The target is MSTQSQQASTKTEYFNLTIKGMGYLSNIRQVNGPNGTFISCVVNGLSGPTDNASYTRFDVTVAGKEASSLINRCQKSVDEDKQVLIGFVLSNPKTDIFTLNSGEHAGEQRVSLKARLIKVDWIK

The starting antibody, heavy chain (HC) then light chain (LC), each numbered sequentially from its own first residue, is VH: QVQLQQPGAELVMPGASVKLSCKASGYTFTDYWMHWVKQRPGEGLEWIGEIDPKKDKTNDNQKFKGKATLTVDKSSSTAYMQLSSLTSEDSAVYYCARGLLPGLSGGVIGYWGQGTSVTVSS VL: DIQMTQSPSSLSASLGGKVTITCKASQDIGVFLAWYQHKPGKGPRLLIHYDGRLAPGIPSRFSGSGSGRDYSFSISNLEPVDIATYYCLQVRDGSTFGAGTKLELK

Co-folded model of the target and the binder:
């Protein structure tokens, strides 16, 4: 569906490539873009055995009013460095290679896993 | 393998205090909250509270405020619960238990000790 | 405080059968519910955690479902080792156990 369409019967079907899981939320930032303000944040997704889990970092943009509202409710807790666990659905995963510009590891390349946070299933 | 070792039994006098121990092994002690749970004979489970071994921060069930005090010793990977002003109502099995997920307060309890049976007798 | 009403308090069932235990929360607890098995002389054992997921090493004959305030836990193909008391636990706000269900085999 086009997000700007006002026709109730008009639809666009999309392929569905998503990642669903749970993970810890951090670094919530408001970003000014060409289409208005949006939220970016970090989601550290849990994977592997529950008694020895691994983390995968996602650098996400938050999509839609409902998900944005739920993430905004977490701002104070995240700013206070409290653990905030969310159930999430991500879409459009992509990689981005960047070079560190400062600090001990300046000049080294890193990979950012980028995605859109399209749904927050719950917050703990 | 996660293990939580508790002494099997404690016999204590009314009005006294007891300090129950819970020795953790098989994981990084400071990465997980430790919970304590009470069960009186013939009754169900009752959550007492939890402690973050990393920051020494506690969250307690209001019912046990003033009764139970949670502490940790990071160097020995041991959690403690002190019960004060003991009465017959404090006779119970007390479990320590580790949170399922690292760093999460108020979460699902994942791993349990075998419990310490506390008997308060005259 | 969130209260948990667990039913039934006890039940009897035949080997190979199926049982269902329920918990009702006094308010919406979402995915924040767990189920435990407790045998005398041992610590409780986690069976099911967040969003009805099985804990490591728990066989698939155990299942949990529900949302909002109403939750169900089932054991199929009952075995003698399933004789125990079962508890739900809510962790949405504080932590509250249900009163427990004692399972006996006929």

Every structure and binding effect described here was computed; none was measured.

## Candidate 1: HC Leu104 and LC Phe32

The first baseline is the starting antibody. This candidate has two substitutions: tryptophan in place of HC Leu104, in CDR-H3, and tryptophan in place of LC Phe32, in CDR-L1. Leu104 packs against the target's Leu85 and Lys124, and Phe32 against its Trp122 and Lys124.

The pair appears strongly detrimental to predicted binding, so the baseline stays. The model finds no placement it trusts for either tryptophan, which leaves no new contacts to read. One plausible reason is size: tryptophan is bulkier than either residue it replaces.

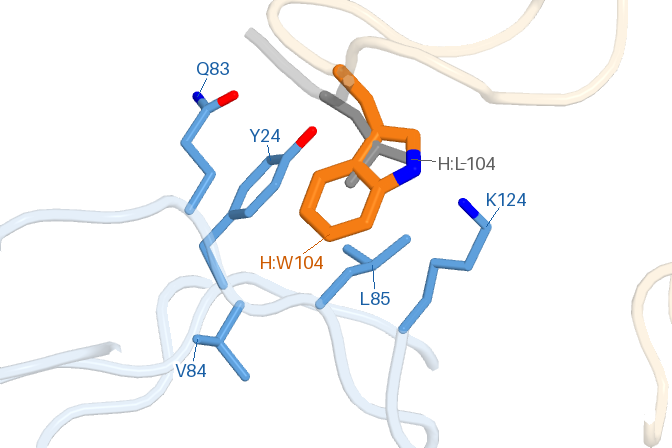
Tryptophan in place of HC Leu104, near target residues Tyr24, Leu85 and Lys124; the old side chain is gray, the new one orange and the target blue. These views use one predicted model apiece and draw its polar contacts as dashes; some don't hold up in repeat predictions, and the text doesn't count them.

## Candidate 2: LC Arg53 and LC Arg92

Here phenylalanine stands in place of LC Arg53, in CDR-L2, and leucine in place of LC Arg92, in CDR-L3. Arg53 has no steady contact with the target. Arg92 makes a hydrogen bond to the target's Lys124 through its backbone.

The verdict on this variant is destabilizing for predicted binding, by a large margin, and the baseline is unchanged. Neither new side chain gets a reliable position. The old contacts do not explain the drop: one arginine touches nothing steadily, and the other bonds through its backbone, which leucine also has.

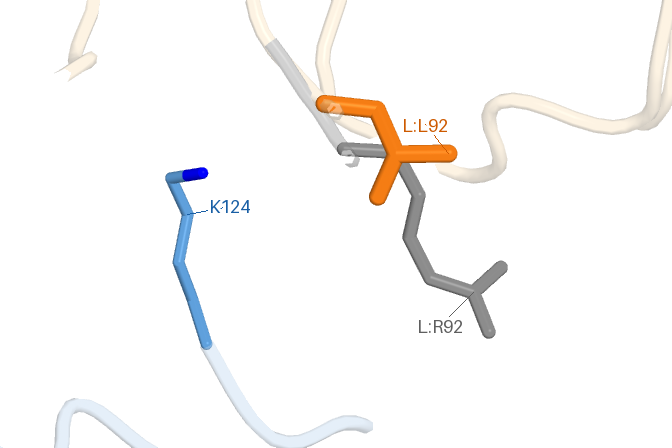
Leucine in place of LC Arg92, near the target's Lys124.

## Candidate 3: HC Tyr32 and HC Gly107

The substitutions are arginine in place of HC Tyr32, in CDR-H1, and leucine in place of HC Gly107, in CDR-H3. In the baseline Tyr32 has no lasting contact with the target, and Gly107 only grazes Lys124.

The variant is predicted to bind far less strongly than the baseline, which is kept. Again the model gives no dependable pose. Glycine has no side chain, so leucine's added bulk may be hard to fit at position 107, but the arginine could equally be at fault.

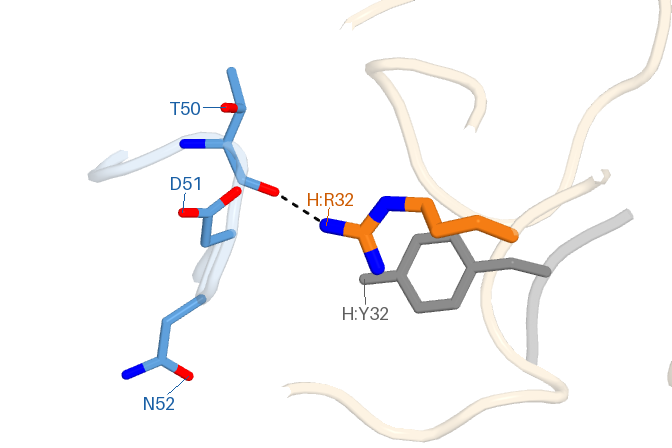
Arginine in place of HC Tyr32, near target residues Thr50, Asp51 and Asn52.

## Candidate 4: HC Leu100 and LC Arg53

Valine takes the place of HC Leu100, in CDR-H3, and isoleucine the place of LC Arg53. Leu100 packs on the target's Thr50, while Arg53 still has no steady partner.

The binder with these substitutions is a comparable hit to the baseline, by prediction, and is not carried forward. Val100 only brushes Thr50, as might be expected of a shorter side chain, and Ile53 makes no steady contact. Elsewhere, LC His49 now packs on Thr50, LC Pro56 packs on Asp51, and the side chain of LC Arg92 hydrogen-bonds to the backbone of Ile123. These gains may offset the weaker contact at position 100.

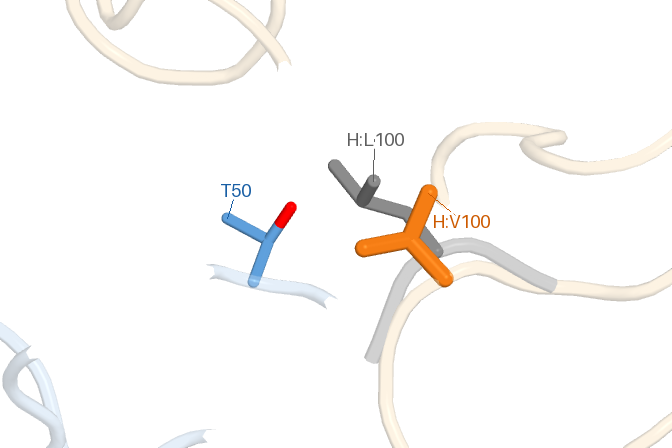
Valine in place of HC Leu100, near the target's Thr50.

## Candidate 5: LC Phe32 and LC Arg92

This candidate has leucine in place of LC Phe32 and glutamate in place of LC Arg92. Phe32 packs on the target's Trp122 and Lys124, and Arg92 makes its backbone hydrogen bond to Lys124.

The pair appears strongly beneficial to predicted binding, and this design becomes the new baseline. Leu32 keeps both of the old contacts. Glu92 loses the backbone bond and lies only loosely against Lys124, but it puts a negative charge near a positive one where arginine put a second positive, which may help. On the heavy chain, Thr28 now hydrogen-bonds to Asn52, Tyr32 to the backbone of Ala53 and Arg98 to the backbone of Asp51, while Tyr111 no longer packs on Asp51. The two substitutions came together, so neither can be credited alone.

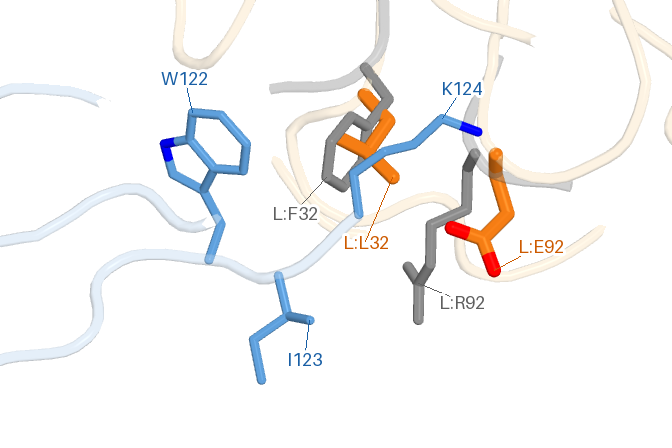
Leucine in place of LC Phe32 and glutamate in place of LC Arg92, near target residues Trp122, Ile123 and Lys124.

## Candidate 6: HC Leu104 and HC Ser105

Two neighbors in CDR-H3 change: phenylalanine in place of HC Leu104 and asparagine in place of HC Ser105. In the new baseline Leu104 packs on the target's Tyr24, Leu85 and Lys124. Ser105 makes only slight contact with Lys124.

The verdict is destabilizing for predicted binding, again by a wide margin, and the baseline holds. No convincing pose emerges for either residue. Phenylalanine, like the tryptophan tried earlier at position 104, is larger than leucine, so the space there may be limited.

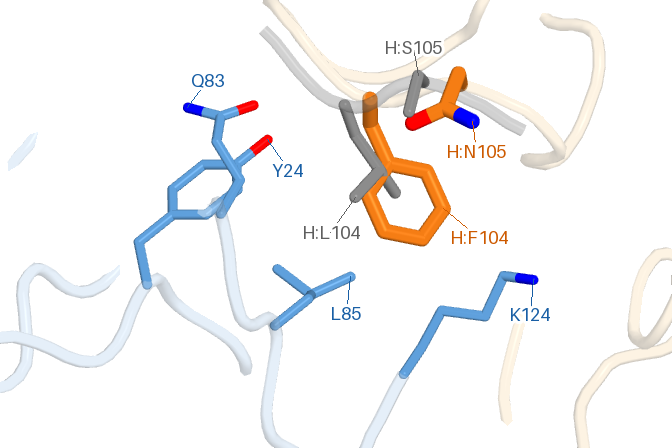
Phenylalanine in place of HC Leu104 and asparagine in place of HC Ser105, near target residues Tyr24, Leu85 and Lys124.

## Candidate 7: HC Leu100 and LC Arg53

Isoleucine stands in place of HC Leu100 and glutamine in place of LC Arg53. Leu100 packs on the target's Thr50. Arg53 now lies close to the target's Lys20, a residue of the same positive charge.

This variant is predicted to bind much less strongly than the baseline, which remains. Ile100 merely skims Thr50, and Gln53 does the same to Met22. Three heavy-chain contacts also vanish: Val2 packing on Asp51, Thr28 bonding to Asn52, and Tyr32 bonding to the backbone of Ala53. Their loss fits the result, but why these substitutions would cause it is unclear, since removing a like-charge pair might be expected to help.

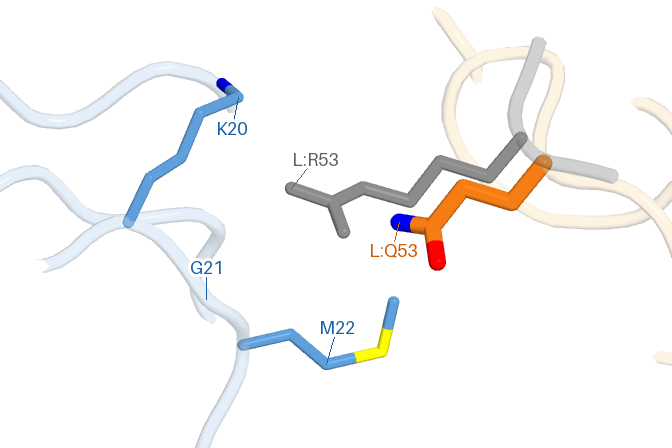
Glutamine in place of LC Arg53, near target residues Lys20, Gly21 and Met22.

## Candidate 8: HC Tyr27 and LC Tyr50

Histidine replaces HC Tyr27, in CDR-H1, and aspartate stands in place of LC Tyr50, in CDR-L2. Tyr27 packs on the target's Asn52. Tyr50 packs on Met22, Leu85 and Trp122, a largely hydrophobic group.

The binder with this pair is a far weaker hit than the baseline, by prediction, and is dropped. The model cannot place either new residue with confidence. A likely contributor is aspartate, which is small and charged where a large aromatic ring had been covering greasy target side chains.

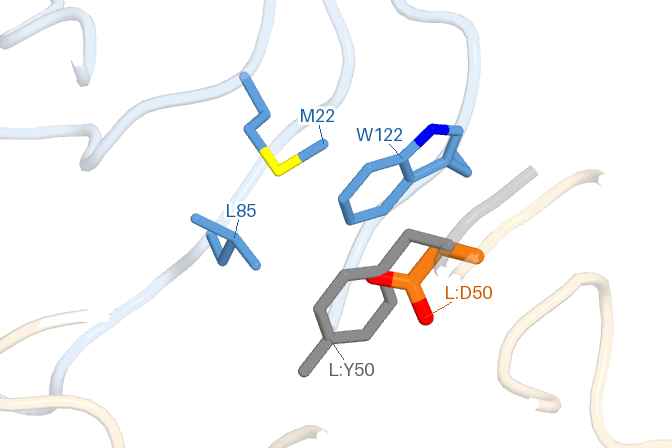
Aspartate in place of LC Tyr50, laid onto the earlier design's pose, near target residues Met22, Leu85 and Trp122.

## Candidate 9: HC Gly99 and HC Gly103

Two CDR-H3 glycines gain small side chains: alanine in place of HC Gly99 and serine in place of HC Gly103. Gly99 has no steady contact with the target, and Gly103 lies lightly against Tyr24 and Gln83.

The pair appears beneficial to predicted binding, a plain gain, and the design becomes the new baseline. Ala99 still touches nothing steadily, while Ser103 packs on Gln83. A small polar side chain plausibly suits a polar glutamine, though the pair was not separated and Ala99 may contribute in a way the contacts do not show.

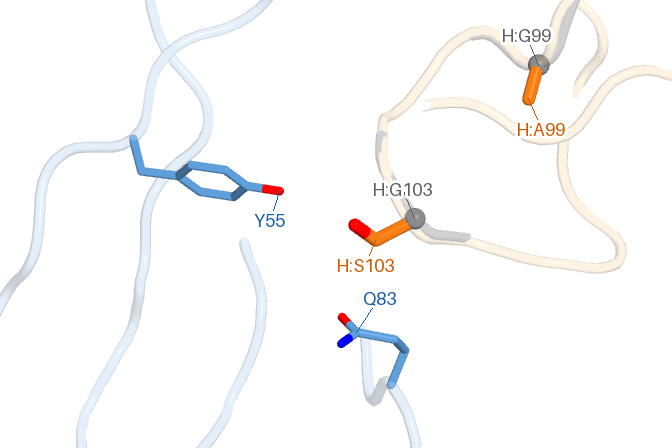
Serine in place of HC Gly103 and alanine in place of HC Gly99, near target residues Tyr55 and Gln83.

## Candidate 10: HC Gly106 and LC Val31

The substitutions are glutamate in place of HC Gly106, in CDR-H3, and leucine in place of LC Val31, in CDR-L1. Gly106 makes a backbone hydrogen bond to the target's Lys124, and Val31 packs on Trp122.

The verdict is strongly destabilizing for predicted binding, and the baseline stays. Yet Glu106 keeps the backbone bond and Leu31 still packs on Trp122. The contacts simply do not account for this result.

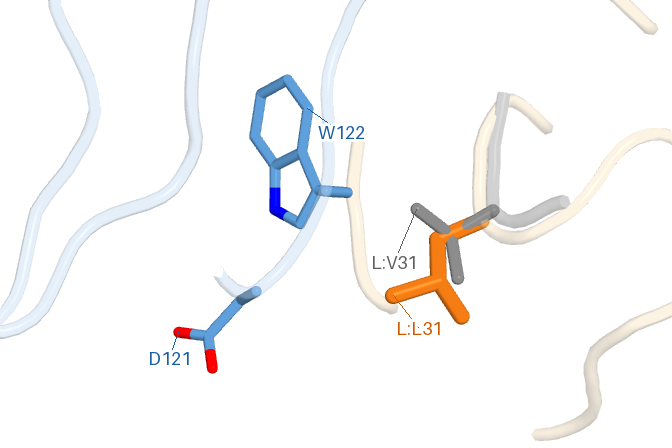
Leucine in place of LC Val31, near target residues Asp121 and Trp122.

## Candidate 11: HC Tyr111 and LC Glu92

Glutamate stands in place of HC Tyr111, at the far end of CDR-H3, and arginine in place of LC Glu92, restoring the starting residue there. Tyr111 packs on the target's Thr50 and hydrogen-bonds to Thr50 and to both the side chain and backbone of Asp51. Glu92 touches Lys124 only lightly.

The variant is predicted to bind far less strongly than the baseline, which is retained. Glu111 has no steady contact, and its negative charge would be poorly suited to a site beside Asp51. Arg92 regains the backbone bond to Lys124. HC Tyr32 now bonds to the backbone of Thr50 instead of Ala53, and the bonds from HC Thr28 to Asn52 and HC Arg98 to the backbone of Asp51 disappear.

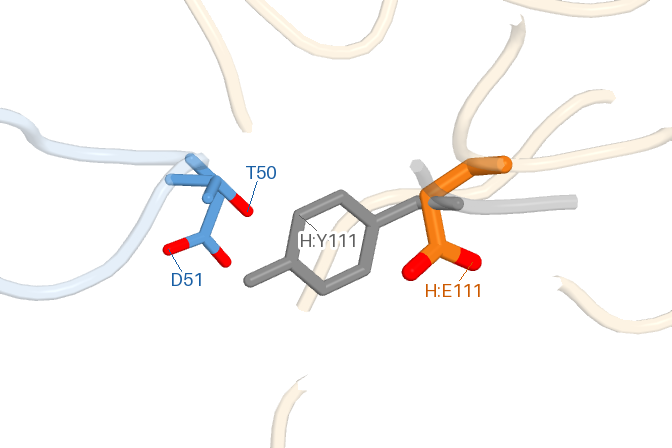
Glutamate in place of HC Tyr111, near target residues Thr50 and Asp51.

## Candidate 12: HC Tyr32 and LC Tyr50

This candidate has valine in place of HC Tyr32 and methionine in place of LC Tyr50. Tyr32's side chain hydrogen-bonds to the backbone of the target's Ala53. Tyr50 packs on Met22, Leu85 and Trp122.

The binder is a weaker hit than the baseline, by prediction, and is not carried forward. The whole pose shifts. Val32, which has no polar group to form the old bond, makes no steady contact, while Met50 packs on Trp122 and Lys124. HC Pro102 and HC Ser103 gain packing on Gln83 and Lys124 respectively, but HC Lys55 comes near the like-charged Lys82, and contacts from HC Val2, Thr28 and Arg98 are lost.

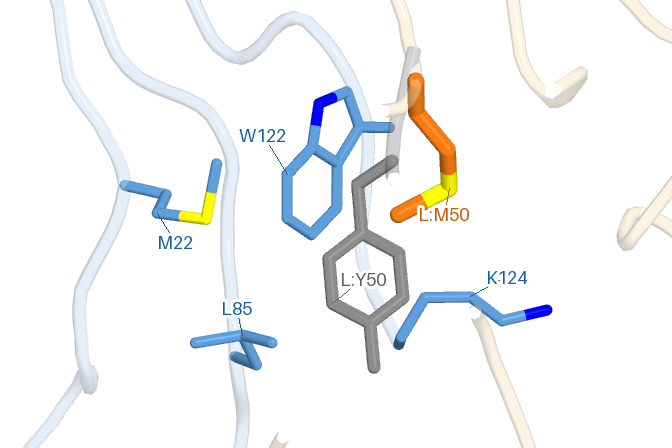
Methionine in place of LC Tyr50, near target residues Met22, Leu85, Trp122 and Lys124.

## Candidate 13: HC Leu104 and LC Tyr50

Asparagine replaces HC Leu104 and glutamine replaces LC Tyr50. Leu104 packs on the target's Tyr24 and Leu85, and Tyr50 on Met22, Leu85 and Trp122.

The pair appears highly detrimental to predicted binding, and the baseline survives. Neither residue settles into a believable position. Both changes put a polar side chain where a hydrophobic or aromatic one had faced mostly hydrophobic target residues, a probable mismatch.

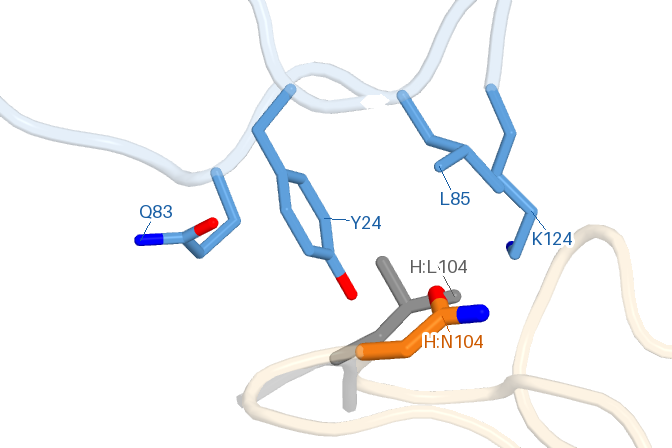
Asparagine in place of HC Leu104, laid onto the earlier design's pose, near target residues Tyr24, Leu85 and Lys124.

## Candidate 14: HC Leu100 and HC Leu104

Tyrosine takes the place of HC Leu100 and isoleucine the place of HC Leu104. Leu100 packs on the target's Thr50, and Leu104 on Tyr24 and Leu85.

The verdict is neutral for predicted binding, so the baseline stays. Tyr100 still packs on Thr50. Ile104 packs on Tyr24 and Lys124 and adds a backbone hydrogen bond to Tyr24, though it gives up Leu85. HC Ser103 now packs on Tyr24, and LC Arg53 sits near like-charged Lys20. Isoleucine is about leucine's size and equally hydrophobic, which may be why it is tolerated.

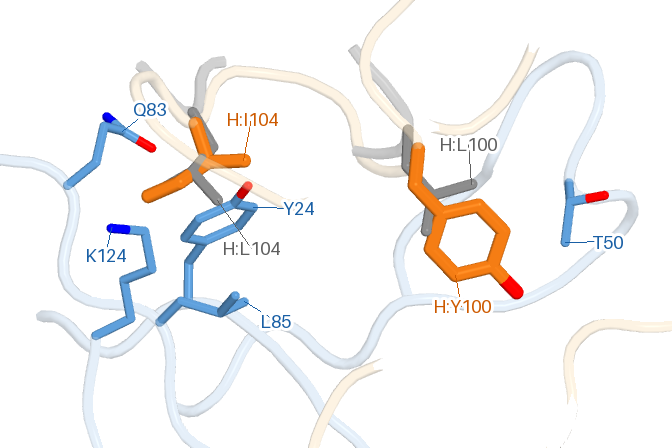
Isoleucine in place of HC Leu104 and tyrosine in place of HC Leu100, near target residues Tyr24, Thr50, Leu85 and Lys124.

## Candidate 15: HC Gly26 and HC Ser103

Asparagine is introduced twice, in place of HC Gly26, in CDR-H1, and in place of HC Ser103. Gly26 makes marginal contact with the target's Asp51, and Ser103 packs on Gln83.

The variant is predicted to bind as strongly as the baseline, which is kept. Asn26 has no steady contact. Asn103 hydrogen-bonds to Tyr55 and makes a backbone hydrogen bond to Gln83. A modest polar side chain seems acceptable at position 103, but the extra bonds bring no predicted gain.

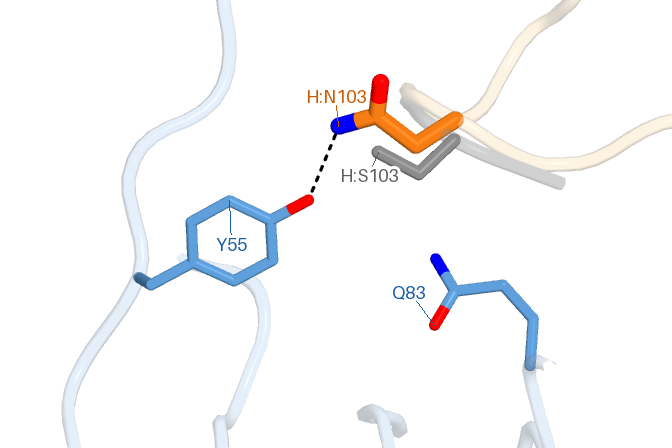
Asparagine in place of HC Ser103, near target residues Tyr55 and Gln83.

## Candidate 16: HC Ser103 and LC Val91

Histidine stands in place of HC Ser103, and methionine in place of LC Val91, in CDR-L3. Ser103 packs on the target's Gln83, and Val91 makes a backbone hydrogen bond to Lys124.

The binder is a much weaker hit than the baseline, by prediction, and is set aside. The model offers no credible pose for either residue. Both new side chains are larger than the old ones, so crowding is a reasonable guess, without showing which matters more.

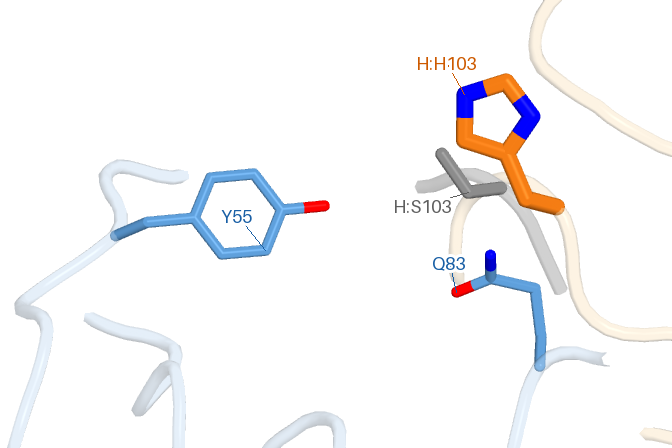
Histidine in place of HC Ser103, near target residues Tyr55 and Gln83.

## Candidate 17: HC Tyr32 and HC Tyr111

Phenylalanine replaces HC Tyr32 and tryptophan replaces HC Tyr111. Tyr32's side chain bonds to the backbone of the target's Ala53. Tyr111 packs on Thr50 and hydrogen-bonds to Thr50 and Asp51.

The pair appears severely detrimental to predicted binding, and the baseline is unchanged. Phe32 has no steady contact, and Trp111 packs on Thr50 and Asp51 without any hydrogen bond. Bonds from HC Thr28 and HC Arg98 are lost too. Both substitutions remove a tyrosine hydroxyl, so the lost polar contacts probably matter.

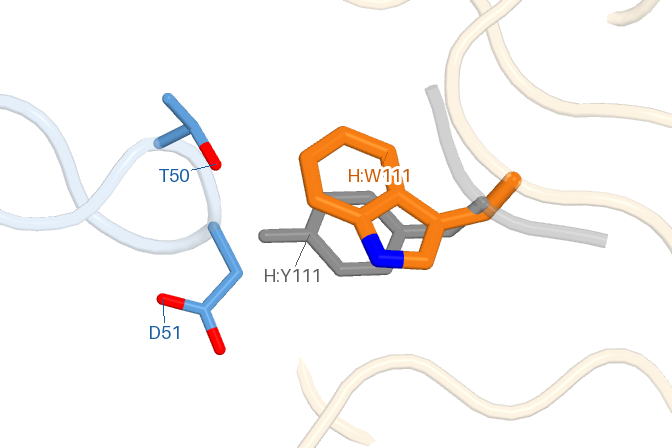
Tryptophan in place of HC Tyr111, near target residues Thr50 and Asp51.

## The final design

The best design overall is the ninth candidate. It differs from the start by LC Leu32, LC Glu92, HC Ala99 and HC Ser103, and it is predicted to bind far better, with moderate confidence in the modelled interface.

Its sequence is VH: QVQLQQPGAELVMPGASVKLSCKASGYTFTDYWMHWVKQRPGEGLEWIGEIDPKKDKTNDNQKFKGKATLTVDKSSSTAYMQLSSLTSEDSAVYYCARALLPSLSGGVIGYWGQGTSVTVSS VL: DIQMTQSPSSLSASLGGKVTITCKASQDIGVLLAWYQHKPGKGPRLLIHYDGRLAPGIPSRFSGSGSGRDYSFSISNLEPVDIATYYCLQVEDGSTFGAGTKLELK

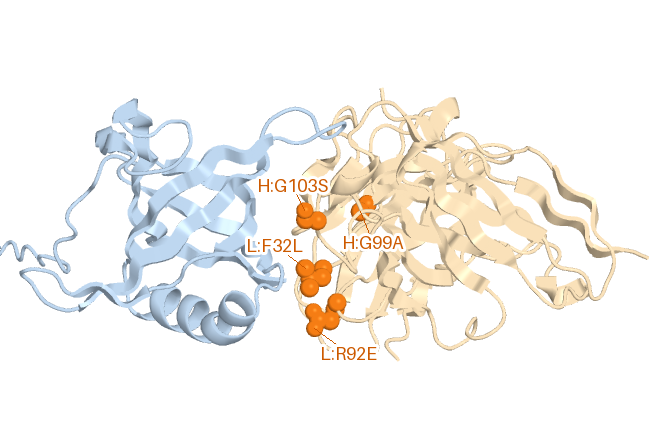
The whole final complex, with the target pale blue, the binder pale orange and the side chains that differ from the start shown as orange spheres.

## What this target favors in a binder

The predictions favor a medium-sized hydrophobic residue at HC 104, against Tyr24 and Leu85. Isoleucine does as well as leucine there, while candidates with tryptophan, phenylalanine or asparagine all fall far behind. HC 103 favors something small and polar beside Gln83: serine or asparagine, not histidine. HC 100 is more forgiving, since valine and tyrosine are neutral against Thr50, though a candidate with isoleucine does badly.

Around Thr50, Asp51 and Ala53, tyrosines at HC 32 and HC 111 look valuable for their hydrogen bonds. Every candidate that replaces either one scores worse, and an acid at 111 seems especially unsuited to Asp51.

On the light chain, position 50 favors tyrosine over Met22, Leu85 and Trp122; aspartate, glutamine and methionine all accompany losses. Leucine at LC 32 suits Trp122 and Lys124, and glutamate at LC 92 suits the positive charge of Lys124.

The things to avoid are oversized side chains at HC 103 and 104, and polar or charged ones facing the hydrophobic patch. Changes at HC 106 and 107 and at LC 31 and 91 also coincide with large predicted losses. All of these substitutions were tested in pairs, so each lesson about a single position remains an inference.